# Nanobody contacts with a DUF1942 protein

A tryptophan in a loop is the most distinctive residue of this site on the DUF1942 domain-containing protein of Gordonia paraffinivorans. Leucines, tyrosines and glutamates accompany it, mixing hydrophobic surface with polar groups.

Target sequence: MATAKAASDPVYVNYEGDWAGYVTLNGASLNSREMTVDVTIQATKGRIPVNPLYFIAKAPDGTTYEYSWTGDSTLHSGELPAGQKTRGTVVLDVAGGPEPNQVIYEGPLGEQLASWTIRWKKAAPKTTPERSAPFGSTGS

Starting nanobody: EVQLVESGGGVVQPGGSLRLSCVASRIGYILLAVAWYRQTPGNQRDWLATIGRYGSTNYADSVKGRFTVSRDNAKNTVYLQMNSLRPEDTALYYCRDPQFGYWGQGTLVTVSS

Predicted starting complex, target first:
């Protein structure tokens, strides 16, 4: 399993003046079958039509990955009125393909509204050196 | 409020083929994703296959290799091609957007000699 911590600023999106808001990629994880992206959507104008199907991923060779019908996504579809926000995960099916390095948020006709480049980090070894233990946790 | 509408059902012998069609009930509605289900009397609806907006597909094990889902974006239509049909495929077949929509009346497929 690999993870990426996306500490990037929220990205402003505006759909032809009809609605607007900010989208934040909070983080992502990847295994051999699934990519999970954690997103926050905050509406500032109109009603954002939230749908996890608007999130895709891409690999450097152009392979496109879409919503997993067997995954446990928590971002629910619906309208998000101005002044409200929602957070959830979108699970993408990446089985059998090259490693993705990009997340794209799309509009209804496939317009790219936002994108993020992903740099994956591998899990650290489980060995824990004793010298990193704080003294204060036992006898401060 | 939008429903997807199924058609193309009928009576076919074992080993035969049928192609079902799925269209939106409202003019101008763009199909994003479509999932196919089937139901026999007294049972829950079973998921069969899904096609995403970029053509990715996923299939239930019970139909993998026999059923193929496809889309024609110029016609705003999704198809379910069913080959090598068996009597146990007899059911009422539905398409819908799995995130939204209501169950329609479905299209009946009967596989019998």

The structures and binding effects described here may be plausible, but all are computed and none is measured. Numbering is sequential along each chain and follows no antibody scheme.

## CDR3 and CDR1

P98F, in CDR3, is predicted to bind far better than the starting nanobody and becomes the current lead. The start cannot be placed reliably on the target, whereas F98 rests against target L53 and W69 and makes a backbone hydrogen bond to target N51. The ring probably supplies a hydrophobic anchor, and removing proline may also free the backbone to bond.

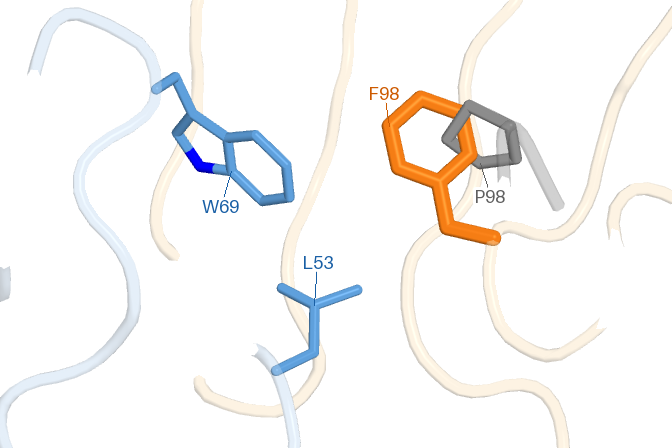
P98F beside target L53 and W69, with the old binder laid onto the new pose (old side chain gray, new orange, target residues blue). Each close-up shows one of several predicted models, with close polar atoms joined by dashes; a bond that most other predictions lack is treated as absent in the text.

I30L+Q99H is predicted to boost binding, and both changes are carried forward. In CDR1, L30 lies against target L109, as isoleucine did. H99 keeps glutamine's hydrogen bond to target Y54 and its packing with target Y54 and P108, while adding a backbone bond to target N51. That bond may outweigh the loss of binder R53's bond to target P108 and binder Y54's packing with target E106, although neither change is tested alone.

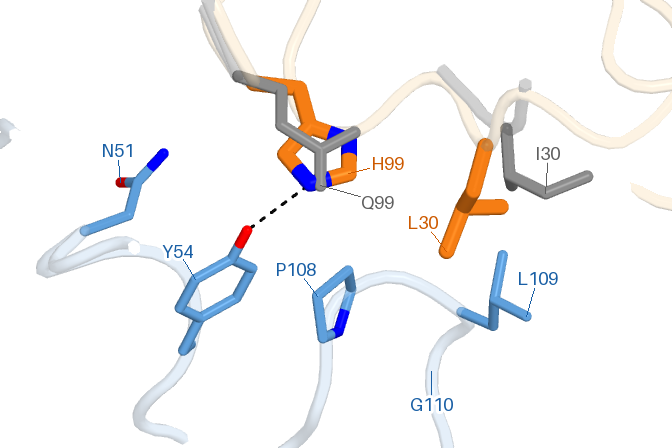
I30L+Q99H with target N51, Y54, P108 and L109.

F100Y leaves predicted binding about the same, so the current lead stands. This CDR3 side chain only grazes the target, at P49 and Y54 before and at Y54 and P108 afterward, and the added hydroxyl finds no bonding partner there.

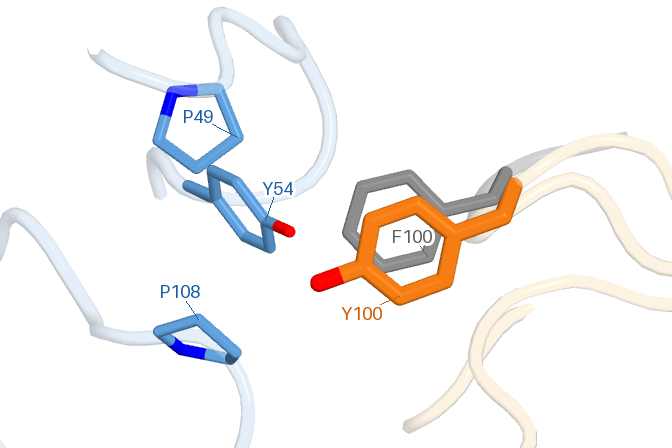
F100Y with target P49, Y54 and P108.

## Across the three binding loops

A33L+G55I is predicted to bind far worse and is dropped. In the current lead, A33 of CDR1 contacts target W69, and G55 of CDR2 makes a backbone hydrogen bond to target E66. The variant has no dependable modelled position. Isoleucine may distort a turn that needs glycine, but the two effects cannot be separated.

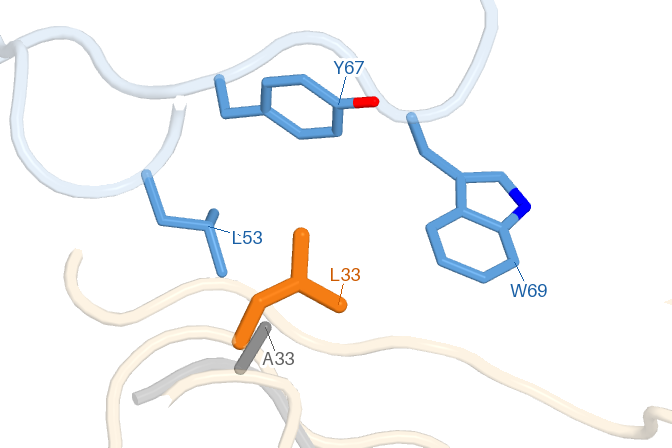
A33L with target L53, Y67 and W69.

G28S+H99E is predicted to diminish binding sharply and is not kept. Binder residue 28 skims target L109 either way. E99 still bonds to target Y54 but loses histidine's packing and the backbone bond to target N51, while binder L30 leaves target L109. A charged carboxylate seems a poor substitute for the ring, despite contacts regained elsewhere.

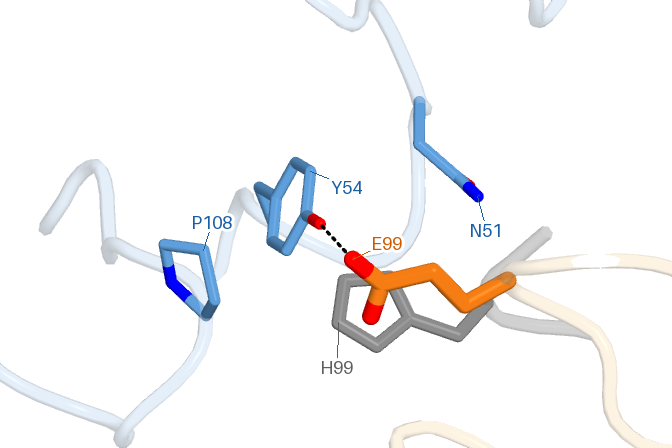
H99E with target N51, Y54 and P108.

With G52K+Y54L in CDR2, the nanobody is predicted to bind far worse, and the current lead remains. Binder Y54 had packed against target I56, T64 and E66, with a backbone hydrogen bond to E66 and another bond to target E106. G52 had only brushed target E66. No reliable complex emerges, perhaps because leucine lacks the ring and hydroxyl, or because lysine crowds the loop.

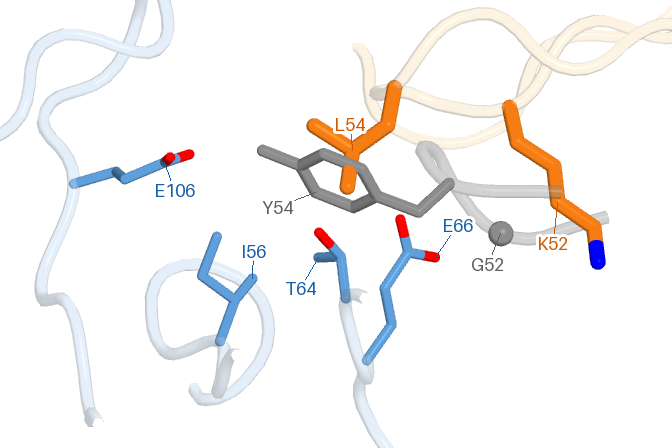
G52K+Y54L with target I56, T64, E66 and E106.

L30V is predicted to bind worse, so leucine stays. Valine still meets target L109, but binder H99 loses its backbone bond to target N51, even as binder R53, Y54 and F98 gain contacts. The shorter side chain may subtly alter how the loops sit.

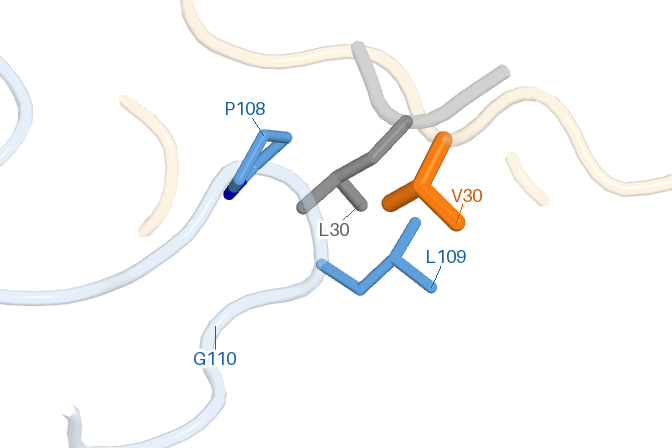
L30V with target P108, L109 and G110.

G52Y+Y54N is predicted to diminish binding greatly and is set aside. The variant cannot be positioned with confidence. Asparagine probably cannot span the patch from target I56 to E106 as binder Y54 does, and a tyrosine replacing G52 may not fit beside target E66.

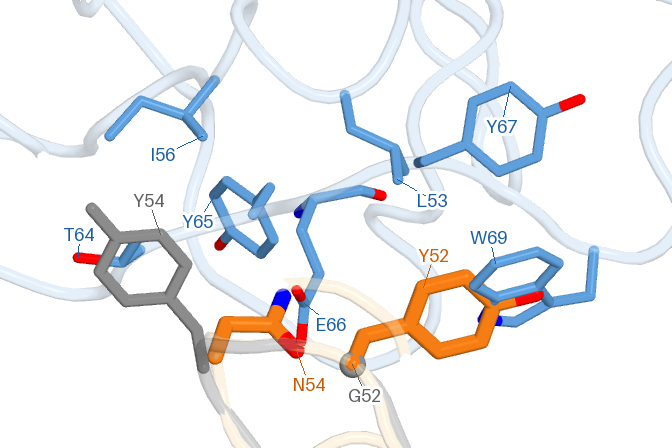
G52Y+Y54N laid onto the earlier design's pose, with target residues including I56, T64, E66 and W69.

## Around target W69

A33F+F100Y is predicted to bind better and becomes the current lead. Where alanine reached only target W69, F33 contacts target L53, Y67 and W69, and framework W47 of the binder now meets W69 too. Y100 remains peripheral. Because F100Y alone made little difference, the gain probably comes from F33 filling out this hydrophobic patch.

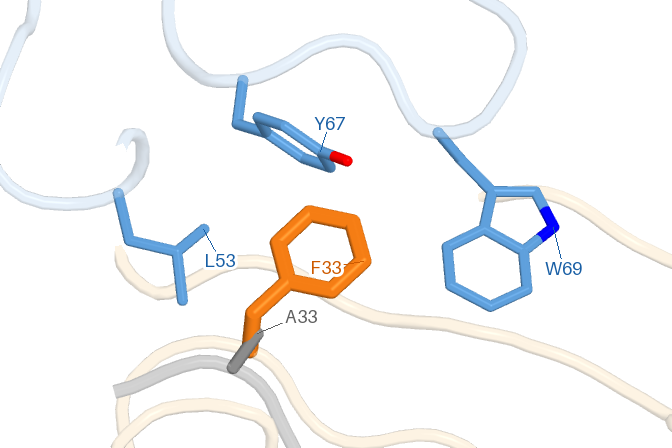
A33F with target L53, Y67 and W69.

The next round, F33A+F98I, is predicted to bind far worse, and both phenylalanines stay. A33 touches target L53 and W69 but misses Y67. I98 loses the backbone bond to target N51 and scarcely reaches W69. Binder L32 and W47 also lose packing, and a new bond from binder S56 to target W69 apparently cannot make up for the missing rings.

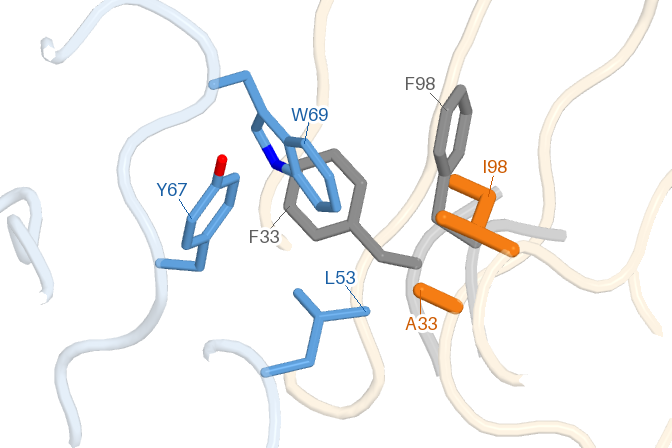
F33A+F98I with target L53, Y67 and W69.

F33V+T50M is predicted to diminish binding severely and is discarded. Binder F33 and T50, the latter in CDR2, both lie against target W69 in the current lead, whereas the variant has no convincing placement. Valine may leave a gap, or methionine may crowd the tryptophan.

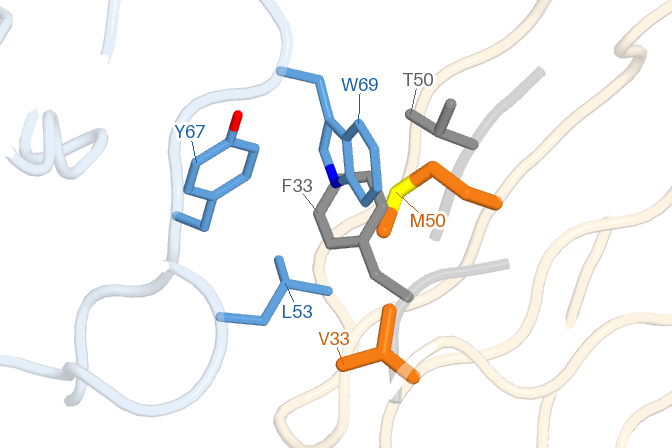
F33V+T50M with target L53, Y67 and W69.

F33W alone is predicted to bind far worse, leaving the current lead in place. Tryptophan retains target L53, Y67 and W69 and adds E66, while binder L32 loses target L53. The larger ring may be too bulky, but these contacts do not explain so large a drop.

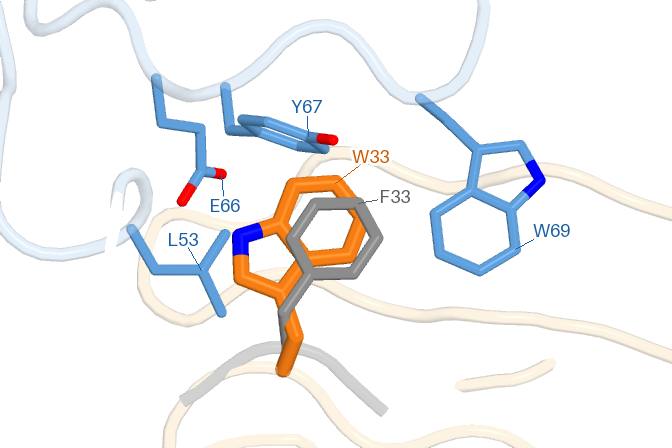
F33W with target L53, E66, Y67 and W69.

## CDR2 and target E66

For L32T+G52L, the prediction is far worse binding, and neither change is kept. Binder residue 32 trades target L53 and Y54 for L109, while L52 presses against target L53, E66 and W69. The nanobody shifts and gains some contacts, but its F33 loses target Y67 and W69, and its L30 loses target L109. Leucine at 52 may be competing for the surface that F33 occupied.

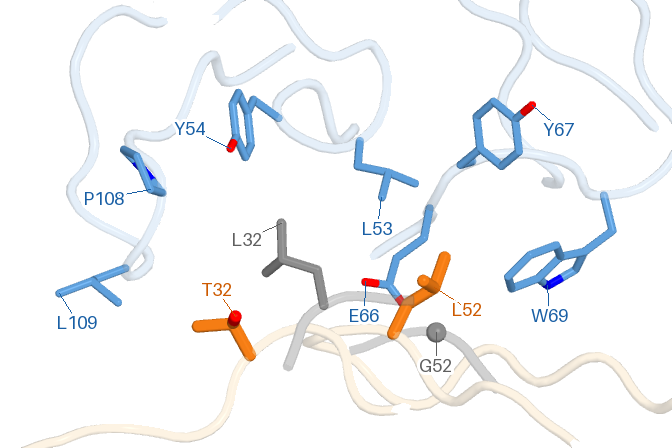
L32T+G52L with target L53, Y54, E66, W69 and L109.

G52F+R53G is predicted to diminish binding steeply and is rejected. Binder R53 had made a backbone hydrogen bond to target E66, and the variant yields no trustworthy arrangement. A ring at 52 could obstruct this close approach, while glycine at 53 could loosen the loop.

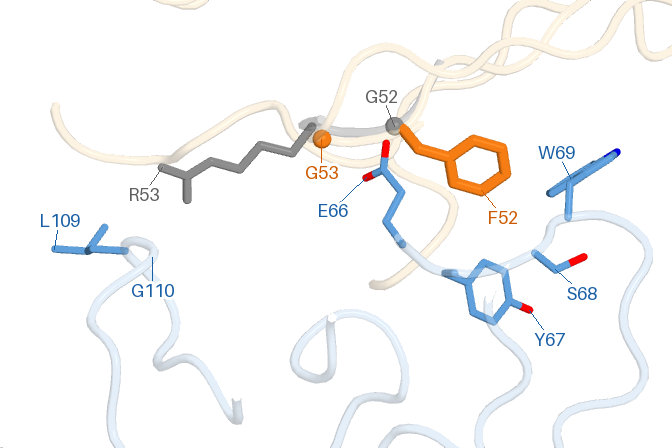
G52F+R53G laid onto the earlier design's pose, with target residues including E66, Y67 and W69.

R53K+Y54I is predicted to bind far worse, so the current lead is unchanged. Both original residues make backbone bonds to target E66, and the variant's placement is uncertain. Lysine preserves the charge, which makes loss of the tyrosine's packing and its bond to target E106 the likelier cause, though this is not isolated.

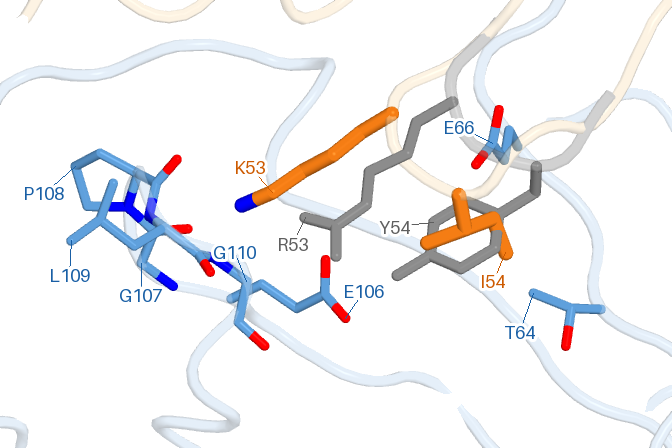
R53K+Y54I with target T64, E66, E106 and P108.

## The whole interface

The best design carries I30L+A33F+P98F+Q99H+F100Y. It is predicted to bind far better than the start, with a confidently modelled interface.

Final nanobody: EVQLVESGGGVVQPGGSLRLSCVASRIGYLLLFVAWYRQTPGNQRDWLATIGRYGSTNYADSVKGRFTVSRDNAKNTVYLQMNSLRPEDTALYYCRDFHYGYWGQGTLVTVSS

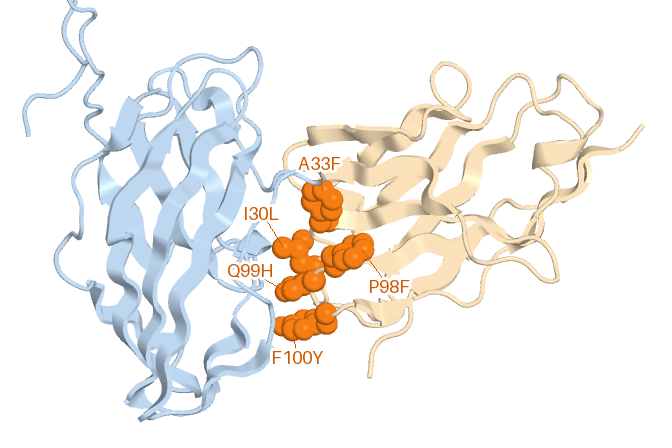
The final complex, with the target pale blue, the binder pale orange and side chains that differ from the start as orange spheres.

The predictions favor phenylalanines at binder positions 33 and 98 against target W69, supported by binder W47, T50 and N58. Size appears to matter at 33, where alanine covers less and tryptophan fares far worse. Toward target Y54, P108 and L109, they favor leucines at binder 30 and 32 and histidine at 99, with F98 and H99 making backbone bonds to target N51. Position 100 accepts phenylalanine or tyrosine.

In CDR2, the favored arrangement has binder residues 53 to 56 making backbone bonds to target E66, with tyrosine at 54 reaching target E106 and glycines at 52 and 55. The predictions argue against shortening binder L30. On the evidence of paired changes only, they also argue against enlarging those glycines, replacing that tyrosine, removing the ring at 98 or placing glutamate at 99.